Client: How can a binder grip a surface where acidic side chains, which are costly to pull out of water, lie beside aromatic and aliphatic ones? My target is a barstar (barnase inhibitor) domain-containing protein from Pseudoalteromonadaceae.

Target sequence, possibly a single domain: MALDLHIMENGQPKEWIYAIDSERWSLFNEAFEIFKAKTGLVIDQYSDTKFSSGLQNLIDILNSVAPQYGNSADLFSEFISVLESAESNGKNVIFVGD

Starting minibinder, 84 residues: NSQSLADKNLTPSQRFIYKEFEPMHRALRKQGLLDLLLEFKRKGRKLVKKSPKLSFSKVQKKAKKMVKKMKKKFRKAVAAKAAQ

Structure prediction before any mutation:
């Protein structure tokens, strides 16, 4: 079980770019709760979340919380790098849950 | 309390479905078979939604049948990649 990230075109998942395994969910959950509090958008393991905007907000939140997770810095950097690449290329993304 | 929605609210049937499917999800990702992965996730979501109306025994049989069918598609897709 994982949250799969795809490039999104016309509301449809295209190229797969990353996966958040269920074992890693607890690592990013705080960032997702802050994102929900700021934007109202829920990122959930069991549903889809479409990003036509607001991806930079998620990137910023991930960067702000990452120092608190010390030894997991590589995992935060990995996830942030994928999102930054999509953002810098002007791509929309979809998080596909189960 | 809202943060407990995902995992803590899974029924026994839902936990069984996700656990039964996990090896195939991993295999599909590893092979880059992303159209099949999306198909399997979407079909799995339908079974999860129907599961409250089904007995646990019936959920187990349906989940195992879905994995068996996807294993057949997986083997064909992997063989097709190897033959190119």
């Amino acid at each position: 079980m994982a949250l799969d990230l795809h490039i999104m075109e016309n509301g449809q998942p295209k190229e797969w770019i990353y996966a958040i395994d269920s074992e890693r969910w607890s690592l990013f959950n705080e960032a997702f709760e802050i994102f929900k509090a700021k934007t109202g958008l829920v990122i959930d393991q069991y549903s889809d979340t479409k990003f036509s905007s607001g991806l930079q907000n998620l990137i910023d939140i991930l960067n702000s919380v990452a120092p608190q997770y010390g030894n997991s810095a590589d995992l935060f950097s990995e996830f942030i790098s994928v999102l930054e690449s999509a953002e810098s290329n002007g791509k929309n993304v979809i998080f596909v849950g189960d | 309390n809202s943060q407990s929605l995902a995992d803590k609210n899974l029924t026994p049937s839902q936990r069984f479905i996700y656990k039964e499917f996990e090896p195939m999800h991993r295999a599909l990702r590893k092979q880059g078979l992303l159209d099949l992965l999306l198909e399997f996730k979407r079909k799995g979501r339908k079974l999860v939604k129907k599961s409250p109306k089904l007995s646990f025994s019936k959920v187990q049989k349906k989940a195992k049948k879905m994995v068996k069918k996807m294993k057949k598609k997986f083997r064909k897709a992997v063989a097709a990649k190897a033959a190119q």

Consultant: In general, buried charges need polar partners, and nonpolar patches need side chains that fit them. None of these binders has been made or assayed, so every structure and binding effect is a prediction. Each variant carries binder mutations and is compared with the working design, the best so far.

Client: In the binder's second helix, Leu34 rests on target Trp16, while Lys41 forms salt bridges with target Asp4 and Asp98 and hydrogen bonds to the backbone of Ala2 and Val96. Does Leu34Glu with Lys41Thr favour or disfavour binding?

Consultant: The pair is predicted to disfavour it, and no reliable bound arrangement emerges. Glutamate probably suits the tryptophan poorly, and threonine is short and uncharged, but their effects cannot be separated.

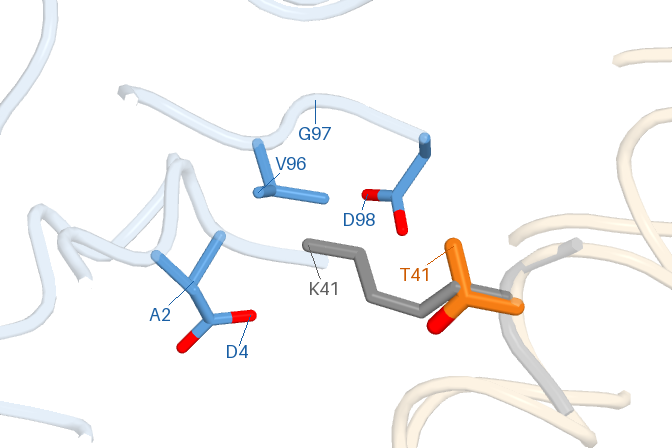
Lys41Thr, overlaid on the earlier pose near target Asp4 and Asp98, with the old side chain gray, the new one orange and target residues blue. In every panel, a dashed line is a polar contact in that particular model; the text follows the consensus of the predictions, so the two can differ.

Client: Binder Glu22, in the first helix, lies near the like charge of target Asp21. Does Glu22Ala make a weaker binder?

Consultant: Not weaker, just equivalent in the prediction. Alanine makes no lasting target contact, and any repulsion it relieves seems unimportant. Glu22 stays.

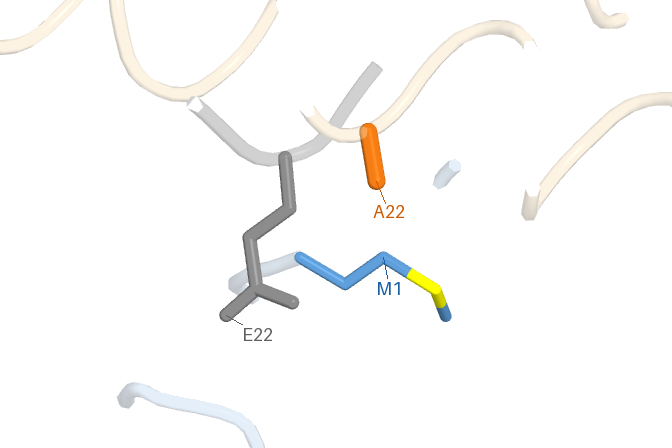
Glu22Ala beside target Met1.

Client: Binder Asp7, in a loop, hydrogen bonds to target Tyr46, and Arg29, in the first helix, pairs with target Asp4. What consequence do Asp7Asn and Arg29Pro have?

Consultant: Predicted binding becomes weaker, and the binder cannot be placed with confidence. Proline removes the positive charge and may distort the helix, though the loop mutation could contribute too.

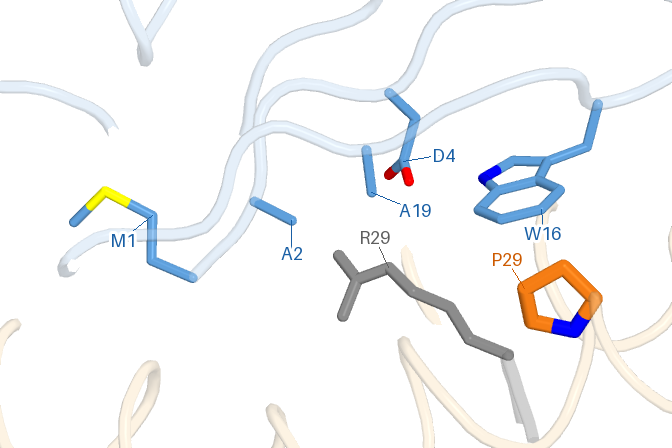
Arg29Pro with target Asp4, Trp16 and Ala19.

Client: Binder Ala6, in the loop, only grazes target Gln45 and Tyr46. Would Ala6Ser be a stronger or weaker candidate?

Consultant: Stronger, the prediction suggests, so it enters the working design. Serine itself only brushes target Tyr46, but binder Leu5 replaces Leu10 against that ring. A shift in the loop may explain the gain.

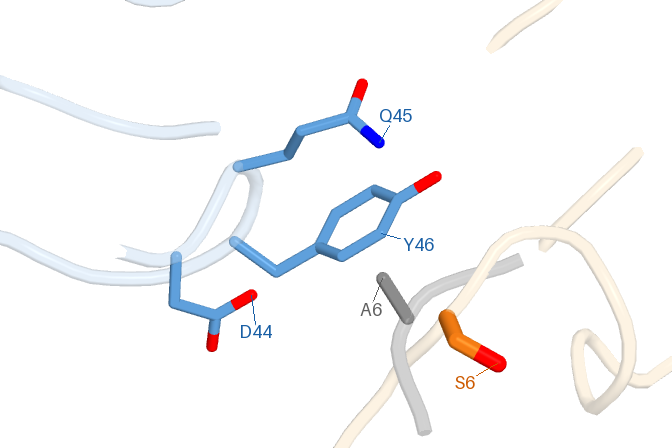
Ala6Ser near target Asp44, Gln45 and Tyr46.

Client: Binder Arg45, in the second helix, makes a salt bridge to target Asp48, hydrogen bonds to the Gly97 backbone and lies against Asp98. How does Arg45Lys look?

Consultant: Unremarkable, with computed binding unchanged. Lysine keeps those interactions, suggesting that either long, positive side chain serves. Binder Leu10 also meets target Tyr46, and binder Leu38 meets target His6, without net benefit. Arg45 stays.

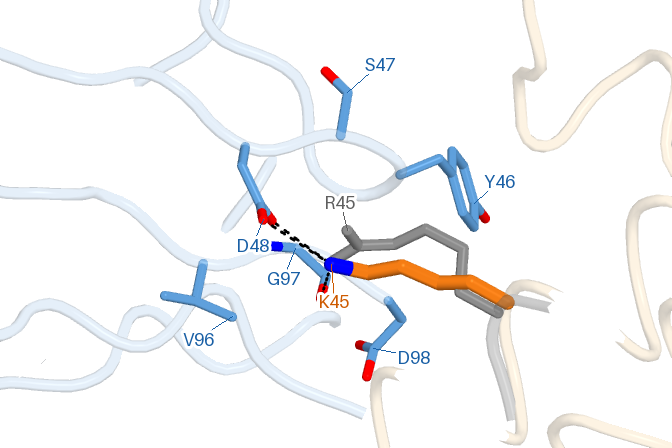
Arg45Lys with target Asp48, Gly97 and Asp98.

Client: Binder Ser2, in the loop, skims target Lys36 and Val42, while Leu38, in the second helix, sits against target Pro13 and Val96. Do Ser2Arg and Leu38Met favour binding?

Consultant: They are predicted to disfavour it, leaving no dependable pose. Flexible methionine may fit less snugly than branched leucine, but the arginine could equally be responsible.

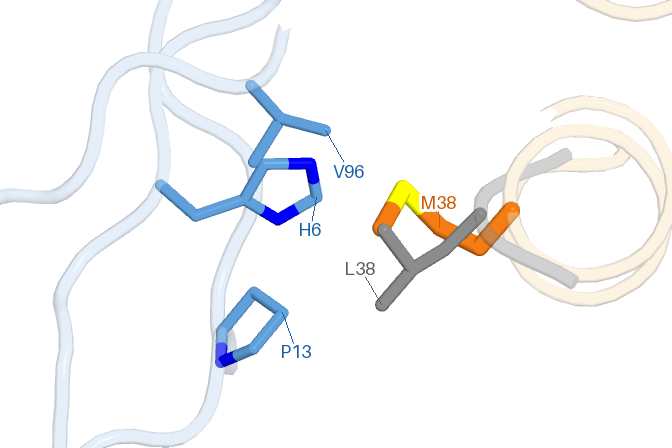
Leu38Met among target His6, Pro13 and Val96.

Client: Binder Lys19, in the first helix, has no persistent target contact, and Leu34 leans on target Trp16. Do Lys19Arg and Leu34Phe weaken binding?

Consultant: In fact it is predicted to be far stronger, and both are carried forward. Phe34 keeps the contact with target Trp16, while Arg19 finds no steady partner. Binder Leu38 gains target His6, and binder Glu22 comes near target Asp21 again. Aromatic packing is a plausible cause, although neither mutation appears alone.

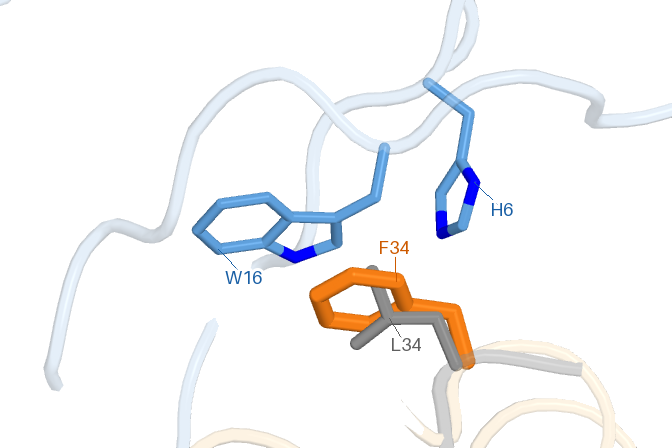
Leu34Phe beside target His6 and Trp16.

Client: With binder Phe34 now against target Trp16, what consequence does Phe34Trp have?

Consultant: Modelled binding becomes weaker, even though tryptophan touches target Glu15 as well as Trp16. The larger ring may fit less comfortably, so extra contact need not help. Phe34 stays.

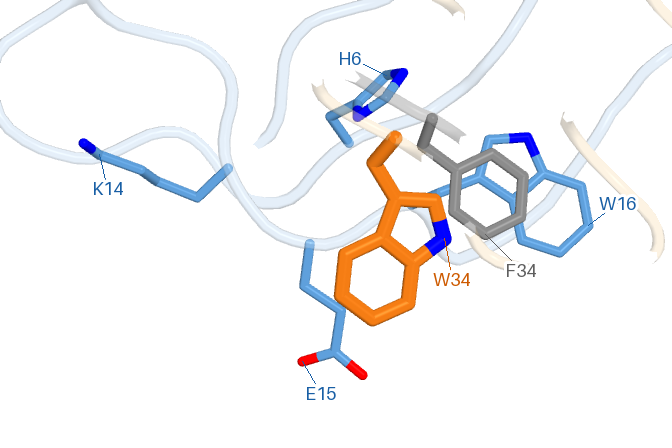
Phe34Trp with target His6, Lys14, Glu15 and Trp16.

Client: Binder Leu38 now nestles against target His6, Pro13 and Val96. Would Leu38Phe be a stronger or weaker candidate?

Consultant: Weaker, going by the prediction. Phenylalanine keeps target Pro13 and Val96 but loses His6, and binder Glu22 is no longer close to target Asp21. A flat ring probably matches this patch less well than leucine does.

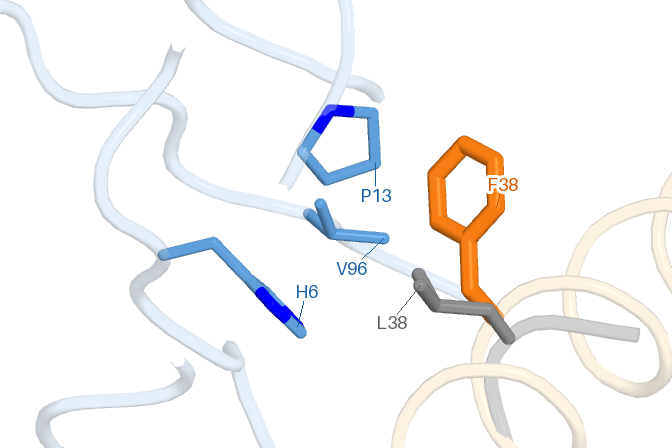
Leu38Phe among target His6, Pro13 and Val96.

Client: Binder Phe21 and Met24, in the first helix, make no regular contact with the target. How do Phe21Lys and Met24Leu look?

Consultant: Promising: predicted binding improves, and both join the working design. Lys21 just grazes target Met1, and Leu24 has no stable contact, so the contacts do not explain the gain. Added positive charge near an acidic surface is one possibility.

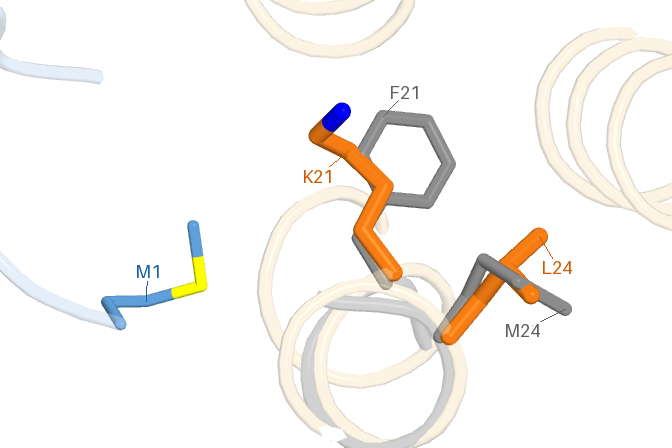
Phe21Lys and Met24Leu with target Met1.

Client: Binder Lys41 still bridges target Asp4 and Asp98, bonds to the backbone of Ala2 and Val96, and lies against Gly97 and Asp98. Does Lys41Asp favour or disfavour binding?

Consultant: It strongly disfavours binding in the prediction, with no credible docked arrangement. The likely reason is that aspartate puts negative charge between the target's carboxylates and cannot donate lysine's hydrogen bonds. That also fits the earlier threonine variant.

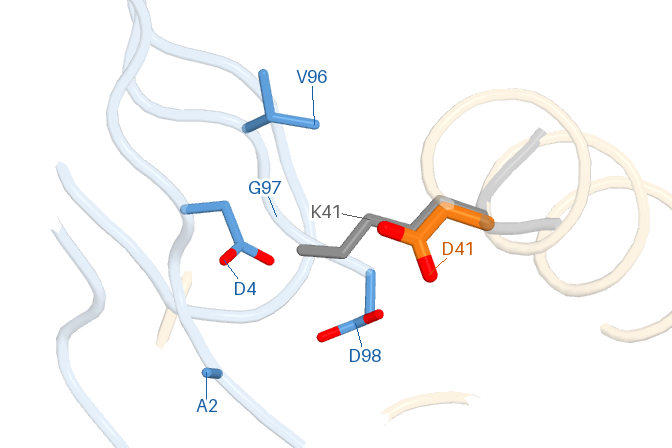
Lys41Asp, overlaid on the earlier pose, with target Ala2, Asp4, Val96 and Asp98.

Client: Binder Arg29 lies against target Asp4 and forms a salt bridge with it. Does Arg29Tyr make a weaker binder?

Consultant: Yes, a weaker one is predicted. Tyrosine settles on target Trp16 and Ala19 instead. Binder Arg42 gains a bridge to target Asp48, but binder Lys41 loses its bridge to target Asp98, and binder Leu38 leaves target His6. The new packing apparently cannot repay the lost charge pairing.

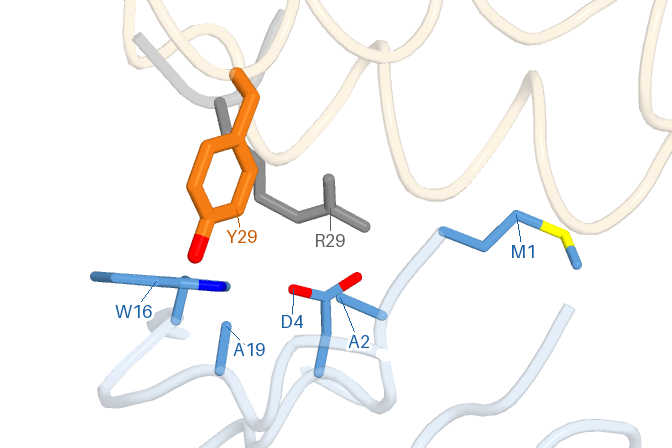
Arg29Tyr with target Asp4, Trp16 and Ala19.

Client: Binder Asp7 hydrogen bonds to target Tyr46. Binder Tyr18, in the first helix, touches target Met1, Tyr46 and Asp98 and bonds to the Asp98 backbone. What follows from Asp7Glu with Tyr18Ile?

Consultant: Binding is expected to weaken. Glu7 only skims target Tyr46, while Ile18 keeps target Met1 and Tyr46 but loses Asp98. Binder Lys41 also stops packing against that aspartate. Either missing hydrogen bond could matter.

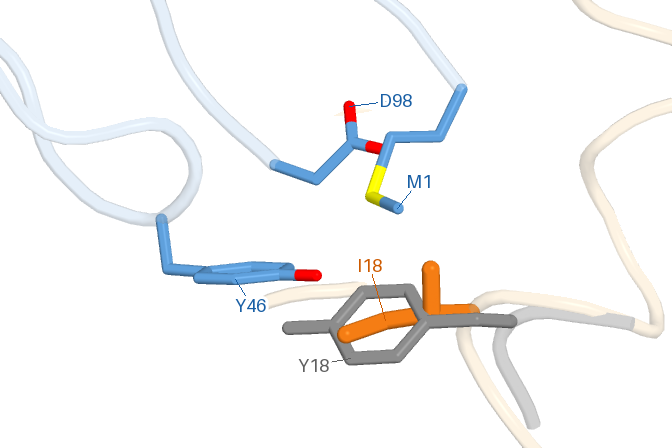
Tyr18Ile with target Met1, Tyr46 and Asp98.

Client: Binder Tyr18 has those same contacts, and Leu37, in the second helix, brushes target Asp4. Would Tyr18Leu with Leu37Gln be stronger or weaker?

Consultant: Far weaker, the prediction suggests. Leu18 holds target Met1 and Tyr46 but not Asp98, and Gln37 still just brushes target Asp4. Target Asp98 trades its salt bridge with binder Lys41 for one with Lys21, and binder Arg26 pairs with target Glu23. Both variants lacking Tyr18 disturb the contacts around Asp98, so its hydroxyl may help organise them, though neither isolates that effect.

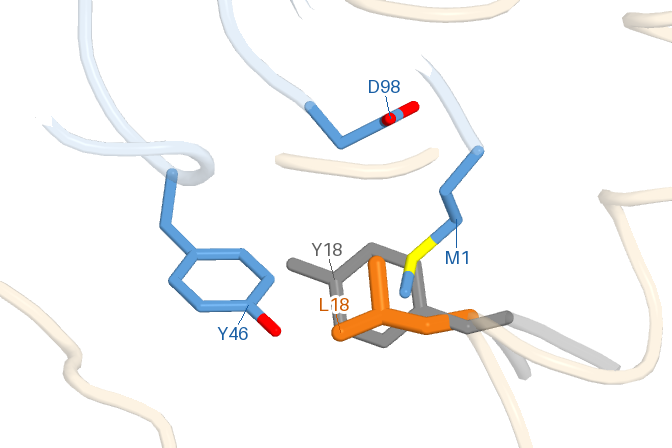
Tyr18Leu with target Met1, Tyr46 and Asp98.

Client: Binder Arg26, in the first helix, pairs with target Asp21 in the starting design but now has no steady partner. Binder Arg45 still engages target Asp48, Gly97 and Asp98. How do Arg26Lys and Arg45Lys look?

Consultant: Unremarkable, with predicted binding about the same. Lys26 stays unengaged, Lys45 reproduces the arginine's contacts, and binder Lys21 gains a bridge to target Asp98. Preserved charge probably explains the tolerance. Neither mutation is kept.

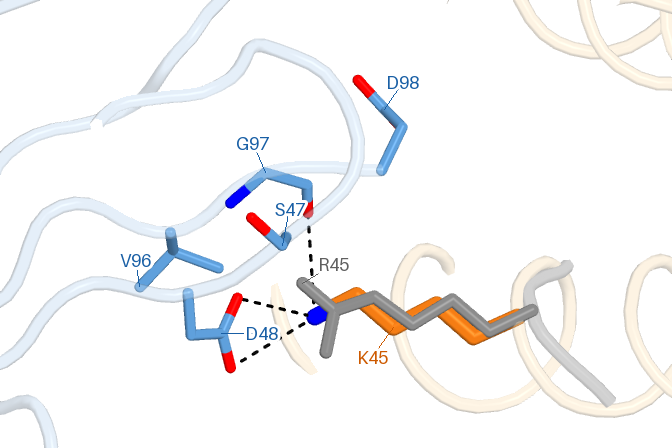
Arg45Lys with target Ser47, Asp48, Gly97 and Asp98.

Client: Binder Leu38 remains against target His6, Pro13 and Val96. Does Leu38Gln favour or disfavour binding?

Consultant: It is predicted to disfavour it. Glutamine retains only target His6, and binder Lys41 loses its packing against target Asp98. A polar amide is probably a poor partner for proline and valine. Taken with the other variants here, this suggests that both shape and nonpolar character matter.

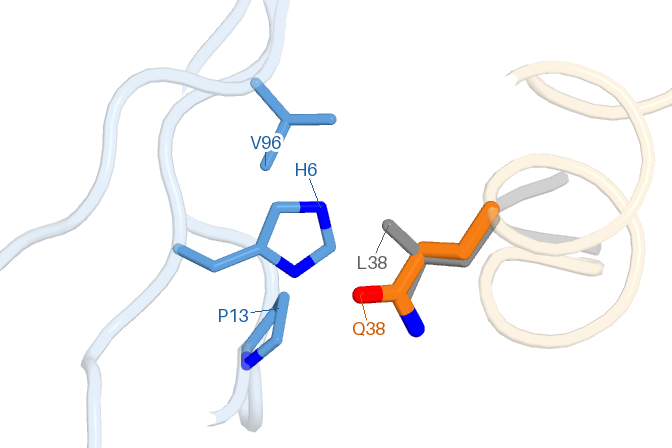
Leu38Gln among target His6, Pro13 and Val96.

Client: Which design comes out best overall?

Consultant: The one carrying Ala6Ser, Lys19Arg, Phe21Lys, Met24Leu and Leu34Phe. Its predicted binding is far better than the starting design's, and its interface is modelled with confidence. In that complex, binder Glu22 and His25 also rest on target Met1, with Glu22 hydrogen bonding to its backbone.

Final sequence: NSQSLSDKNLTPSQRFIYREKEPLHRALRKQGLFDLLLEFKRKGRKLVKKSPKLSFSKVQKKAKKMVKKMKKKFRKAVAAKAAQ

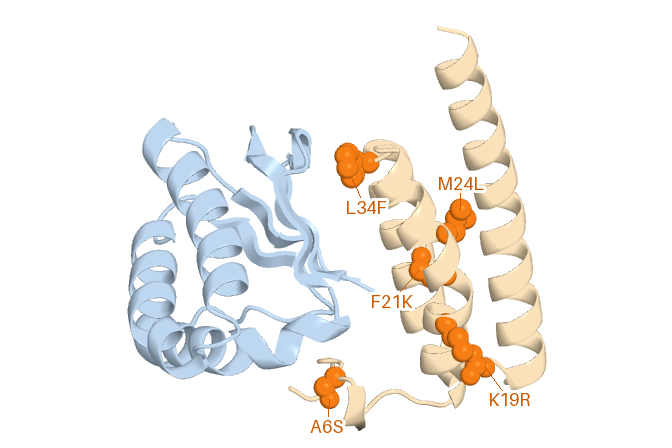
The whole final complex, with the target pale blue, the binder pale orange and side chains that differ from the start as orange spheres.

Client: What does this target want from a binder?

Consultant: The predictions favour long, positive side chains facing its acids. The clearest case is binder Lys41, between target Asp4 and Asp98, supported by Arg29 at target Asp4 and either arginine or lysine at binder position 45 for target Asp48.

They also favour well-fitted packing: binder Leu38 against target His6, Pro13 and Val96, and Phe34 against target Trp16. Paired mutations suggest keeping binder Tyr18, which combines packing with a backbone hydrogen bond, and Asp7 at target Tyr46. In the neighbouring loop position, Ser6 is preferred to alanine.

They argue against an acid at binder position 41, tyrosine or probably proline at 29, tryptophan at 34, and an aromatic ring or polar amide at 38.